Side-chain replacements in a minibinder against a VOC domain-containing protein

Target, a VOC domain-containing protein: MVDATKAFSGFSVRDVSEAKAFYQDVLGVEVSEDHGMLTLHLGDGHGVLVYPKGPAHEPASFTVLNFPVPSVDDAVDELAAKGVSFLHYEGMTDEKGVNRRGGPLIAWFTDPSGNVLSVLEL

Starting minibinder: SNMTFEEEFKLAMDIVLKLAEEVAKNVKDPKLKKLGLAILDAILDVLAMAGYQHMQEEKEEEEQQ

Predicted structure:
């Protein structure tokens, strides 16, 4: 039987310094660096390990982190102004990359390594 | 001067990352390049877990002090 209280998640990036700048300075996530890897500090002591793979990095086909926000429209505008590239899905997302057709308002974007992230309204 | 485990670990990780760069840059055959990067990918996963293990050991030692 596993101990879920000690479980952690993680994902790879191409370059730790580049990832640190993105998660810390663009997204505003609290980040620490140790052993050449990052920990993204999510509230209540939860952390996500981020580690380098250089050209061996292959982005996952799924969203690695979802960020609830008060307003997806405001978040998308702010992130786009900082140069973040939003994903567009034909028949689903609007011109800004926001899905309004069903479920929560949500928009997907990538970090510099091609990992997929989201902002959404709960 | 003696290197800490963390310093030696980062050196080892940097060496493997450099090897991945050299494979990606210099191996011309697409199949061999993909195989080489897949092997290094697995090594980097193992290194990440070893680093995490040591981070947890350090955290536990600090909490006991």
């Amino acid at each position: 039987m596993v101990d879920a209280t000690k479980a952690f998640s993680g994902f790879s990036v191409r370059d730790v310094s580049e990832a640190k700048a993105f998660y810390q300075d663009v997204l505003g996530v609290e980040v620490s660096e140790d052993h050449g890897m990052l920990t993204l500090h999510l509230g209540d002591g939860h952390g996500v390990l981020v580690y380098p793979k250089g050209p061996a990095h292959e982005p996952a086909s799924f969203t690695v982190l979802n960020f609830p926000v008060p307003s997806v429209d405001d978040a998308v505008d702010e992130l786009a102004a900082k140069g973040v590239s939003f994903l567009h899905y034909e028949g689903m997302t609007d011109e800004k990359g926001v899905n309004r057709r069903g479920g929560p308002l949500i928009a997907w974007f990538t970090d510099p390594s091609g990992n997929v992230l989201s902002v959404l309204e709960l | 001067s003696n290197m800490t485990f963390e310093e030696e670990f980062k050196l080892a990780m940097d060496i493997v990352l450099k090897l991945a760069e050299e494979v990606a840059k210099n191996v011309k055959d697409p199949k061999l390049k993909k195989l080489g990067l897949a092997i290094l990918d697995a090594i980097l996963d193992v290194l990440a877990m070893a680093g995490y293990q040591h981070m947890q050991e350090e955290k536990e030692e600090e909490e006991q002090q």

All structures and binding effects described here were computed, not measured.

1. Carrying Y52I and E58Q, the binder formed a weaker predicted interaction than the starting design. On helix 2, I52 kept tyrosine's contacts with target F8 and L49 and added M37, while Q58 removed a negative charge near target D34. Binder E6 and H54 each lost a contact with target H35, which may have outweighed those gains.

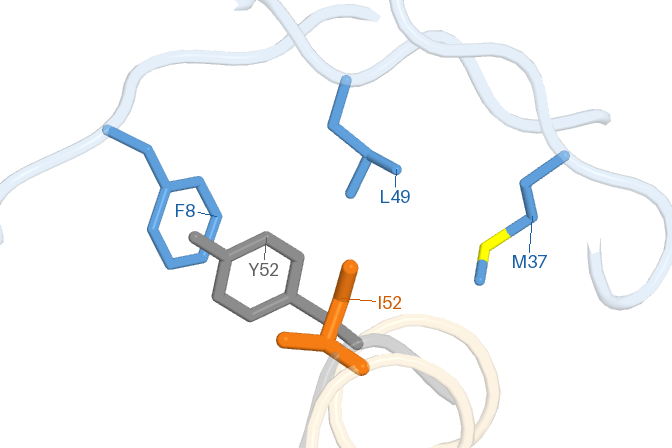
Y52I beside target F8, M37 and L49, with the old side chain in gray, the new in orange and target residues in blue. Each close-up shows one of several predicted models, with close polar atoms joined by dashes; the text follows the consensus of the predictions, so the two can differ.

2. Here M13F and E21W kept predicted binding about steady. On helix 1, F13 retained target M37 and P52 but lost G36, and W21 reached target G54 as well as P55. The larger rings brought no evident benefit and were not kept.

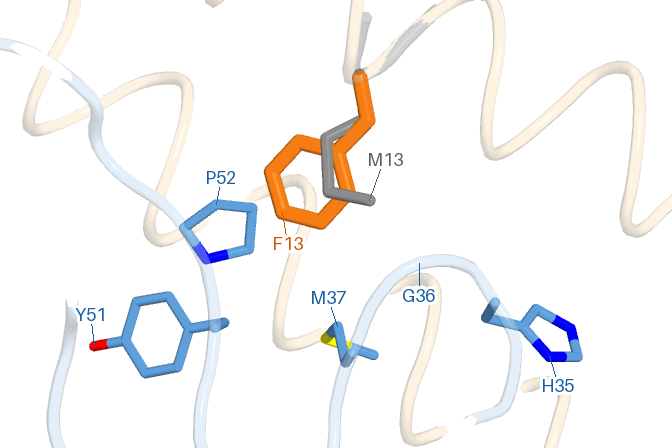
M13F among target H35, G36, M37, Y51 and P52.

3. The K10M mutant was a keeper, predicted to bind better. This helix 1 position shifted its contact from target G36 to H35, although binder H54 stopped resting against H35. An uncharged, flexible methionine may suit the histidine ring better than lysine did. This became the best design so far.

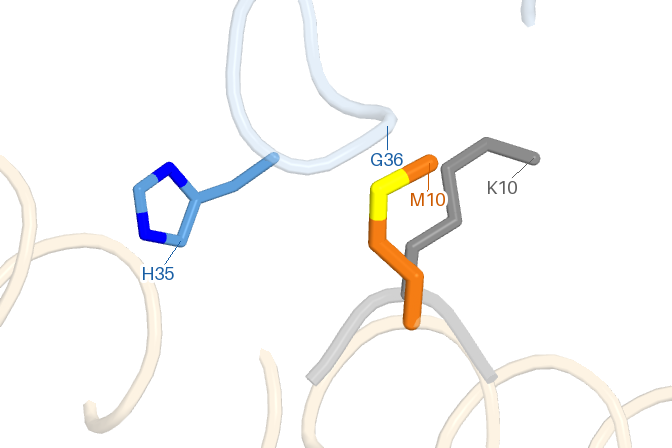
K10M next to target H35 and G36.

4. With F9R and A48M, the modelled interaction was far weaker than that of the best design so far. R9 traded aromatic packing against target H35 for a hydrogen bond to its backbone. M48, on helix 2, spread from target Y51 to M37 and L49, while binder D45 lost its hydrogen bond to target Y51. Losing the ring or crowding the target strand could each have contributed.

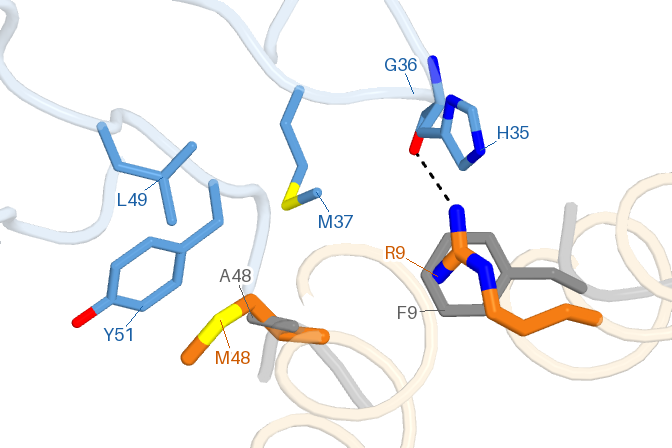
A48M and F9R with target H35, G36, M37, L49 and Y51.

5. Here E6K and A48F lowered predicted binding. K6, on helix 1, turned a like-charge pairing with target D34 into a salt bridge. F48 touched target L49 as well as Y51, but the hydrogen bond from binder D45 to target Y51 vanished again. Bulk at position 48 may have cost more than the salt bridge supplied.

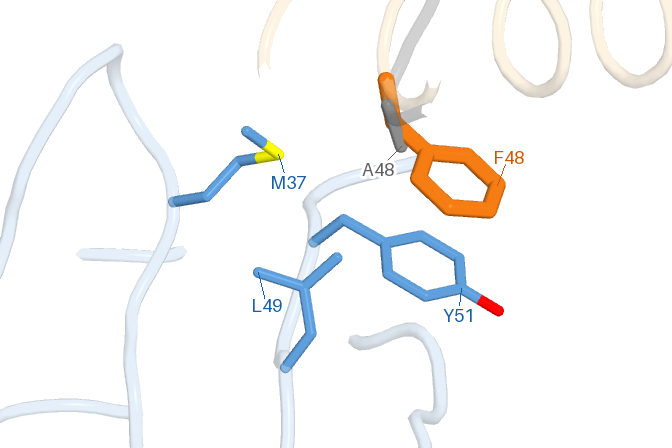
A48F facing target M37, L49 and Y51.

6. The A20V and L37S mutant was dropped, as it was computed to bind worse. V20 added target A56 to its contact with P55, but binder A24 came away from P55. On helix 2, S37 gave up leucine's light touch on both loop residues. Nonpolar cover of this target loop may have suffered.

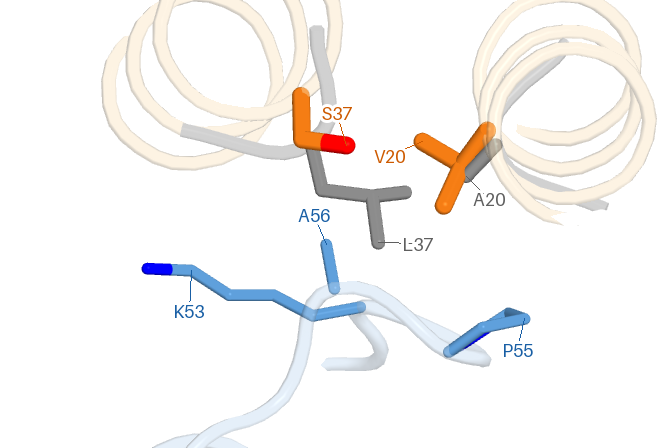
A20V and L37S near target K53, P55 and A56.

7. Carrying K25E and L32E, the binder formed a stronger predicted interaction, and both replacements were kept. Neither position, on helices 1 and 2 respectively, touched the target consistently before or after. Binder M10 gained a contact with target G36, but the contacts did not readily explain the improvement.

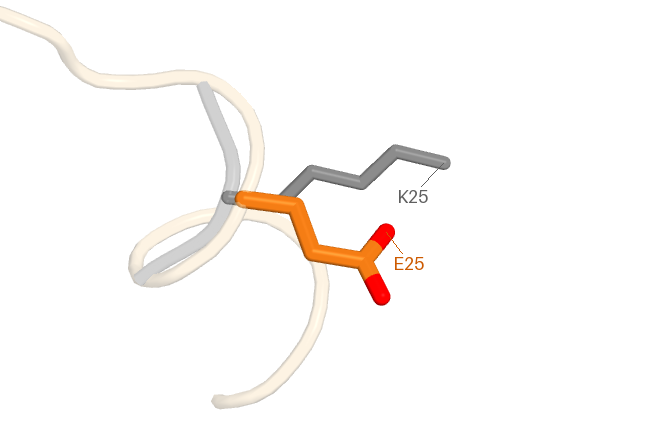
K25E, with no target residue close enough to draw.

8. Here E6N and F9H reduced computed binding. N6 stayed against target H35 and removed the negative charge near target D34. H9 kept the packing with target H35 and added a hydrogen bond to its backbone, while binder L37 lost target A56. The polar ring may have been a poor substitute for phenylalanine, though its effect was not isolated.

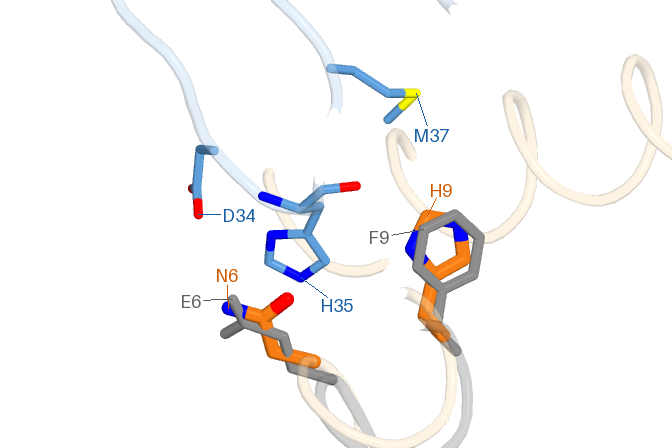
E6N and F9H around target D34, H35 and M37.

9. The E6K and D41S mutant was predicted to bind better and became the best design so far. K6 again formed a salt bridge with target D34. On helix 2, S41 exchanged aspartate's salt bridge with target K53 for hydrogen bonds, one involving backbone, and binder H54 settled back against target H35. Either replacement could have helped, and the contrast with mutant 5 suggested that A48F had been the liability there.

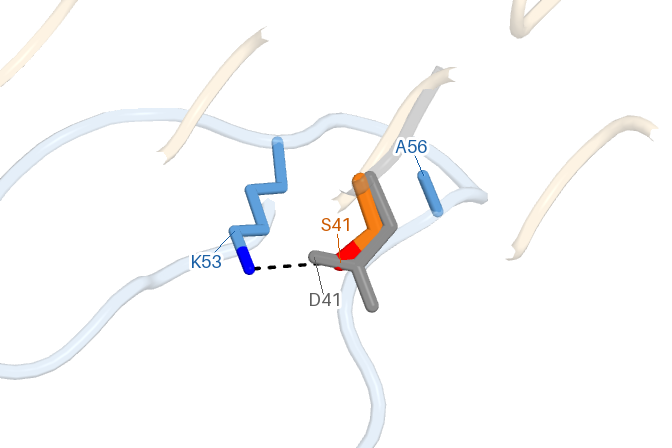
D41S beside target K53 and A56.

10. Carrying F9Y, the binder roughly matched the best design so far in predicted affinity. Tyrosine preserved the ring contact with target H35 and added a hydrogen bond to its backbone. That bond may only have repaid the cost of taking a hydroxyl out of water, and F9 stayed.

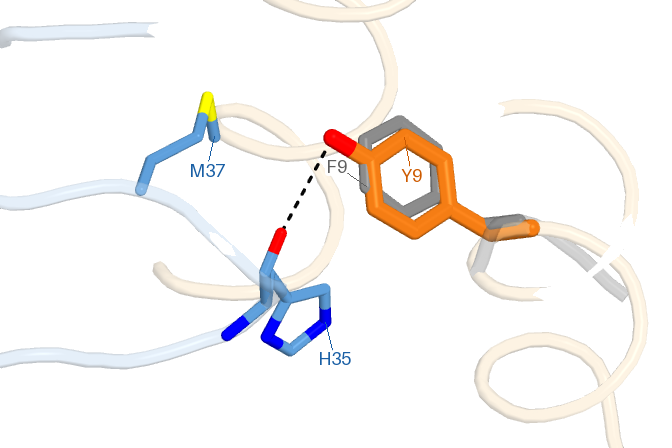
F9Y alongside target H35 and M37.

11. Here Y52W left modelled binding about level. Tryptophan lay against target F8 and L49 just as tyrosine had. This hydrophobic patch appeared to accept either ring, with no new partner for the larger one, and Y52 was retained.

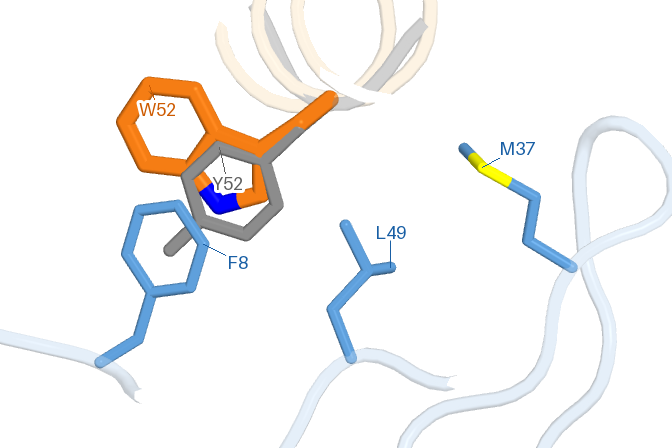
Y52W with target F8, M37 and L49.

12. The E21R mutant showed no clear gain or loss in predicted binding and was not kept. Arginine only grazed target P55, where glutamate had packed, and binder M10 lost target G36. Tolerance of a charge reversal suggested that charge mattered little at position 21.

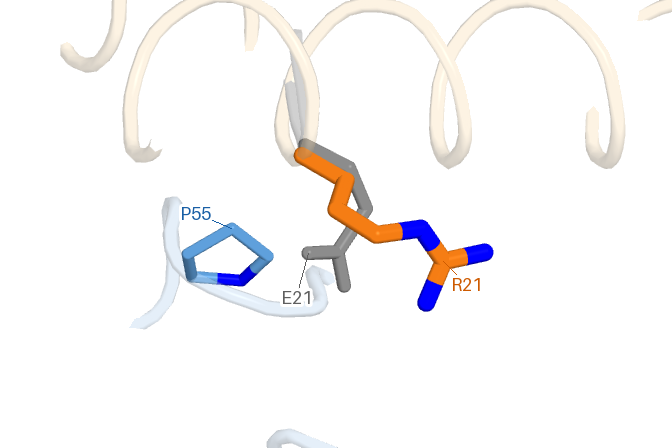
E21R near target P55.

13. With F9H and L44E, the computed interaction was weaker than that of the best design so far. H9 still lay against target H35, and E44, on helix 2, against target K53, but the glutamate formed no salt bridge. Binder M10 also lost target G36. Both replacements put polar groups where hydrophobic packing may have been more useful.

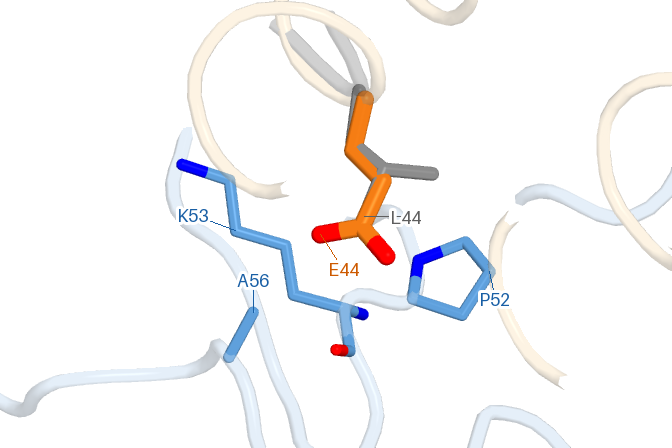
L44E beside target P52, K53 and A56.

14. Here K6S and G51W lowered predicted binding. S6 gave up the salt bridge to target D34 and hydrogen-bonded to H35. On helix 2, where glycine had scarcely reached the target, W51 contacted target D34, H35, M37 and L49 and hydrogen-bonded to D34. However, binder Y52 lost target L49, and binder H54 lost its hydrogen bond to target H35. The indole may have gained its contacts at its neighbors' expense.

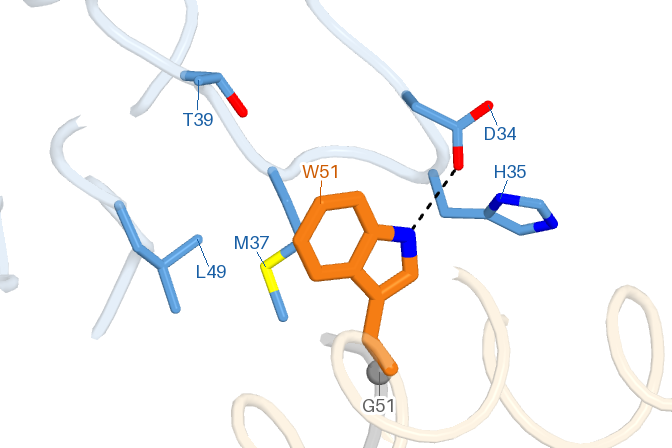
G51W among target D34, H35, M37, T39 and L49.

15. The K6Y and A48R mutant was dropped for poorer predicted binding. Y6 stayed against target H35 but lacked the salt bridge to D34, while R48 kept the contact with target Y51 and added a hydrogen bond to it. The lost charge pair, the long charged side chain at position 48, or both could have been responsible.

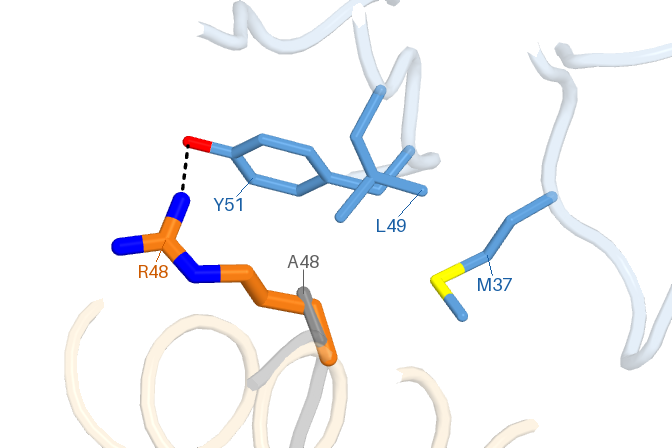
A48R facing target M37, L49 and Y51.

16. Carrying L17M and A20Y, the binder made a weaker modelled interaction. On helix 1, M17 added target G54 to P52 and K53, and Y20 added target A56 to P55. Binder E21 and A24 both lost target P55. As in mutant 6, enlarging position 20 may have held the helix away from the proline.

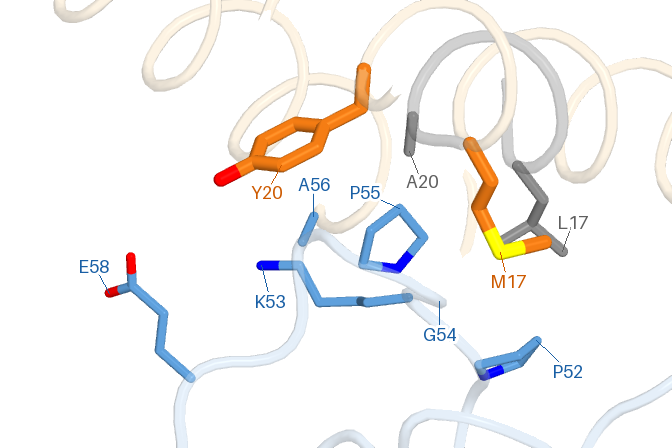
L17M and A20Y along target P52, K53, G54, P55 and A56.

17. Here E21V and L37F held predicted binding about steady. V21 touched target P55 as glutamate had, and F37 covered target P55 in addition to A56. The extra nonpolar contact gave no clear advantage, and neither replacement was carried forward.

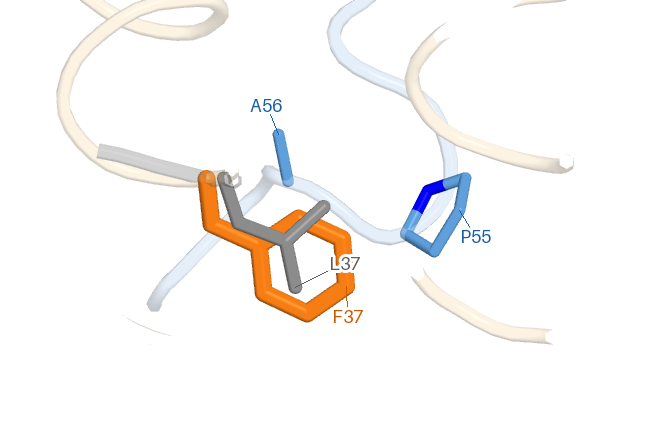
L37F next to target P55 and A56.

The best design overall was mutant 9, which carried E6K, K10M, K25E, L32E and D41S. It was predicted to bind far better than the starting design, with a confidently modelled interface.

Final minibinder: SNMTFKEEFMLAMDIVLKLAEEVAENVKDPKEKKLGLAILSAILDVLAMAGYQHMQEEKEEEEQQ

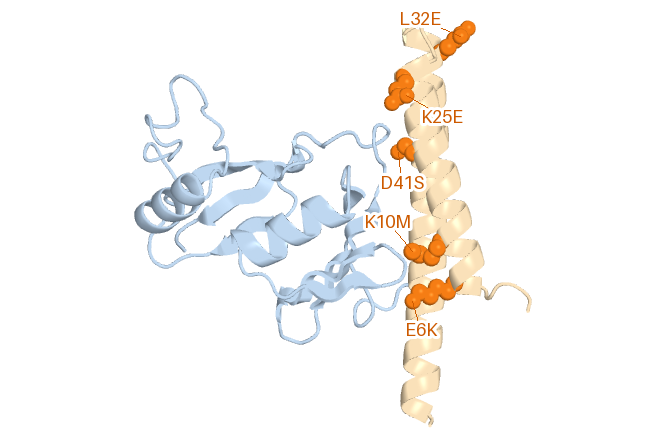
The final complex, with the target in pale blue, the binder in pale orange and side chains that differ from the start as orange spheres.

Around target D34, H35 and G36, the predictions favored methionine at binder position 10, the only gain traced to a single replacement, and phenylalanine or tyrosine at 9, with binder H54 hydrogen-bonding to H35. Lysine at 6 opposite target D34 also appeared useful, although that position never changed alone. Along target Y51 to K53, the favored design placed hydrophobic M13, L17 and L44 beside polar S41 and D45, which supplied hydrogen bonds and a salt bridge. Target F8 and L49 accepted tyrosine or tryptophan at binder position 52, while position 21 tolerated varied side chains. Glutamates at 25 and 32 were favored as a pair, for unclear reasons.

The predictions also favored keeping alanine at binder positions 20 and 48, opposite target P55 and Y51. Mutants with added bulk at 20, 48 or 51, histidine or arginine at 9, or polar residues at 37 or 44 were all computed to bind worse, though each carried two replacements. Extra contacts alone were a poor guide, particularly when they displaced those of neighboring residues.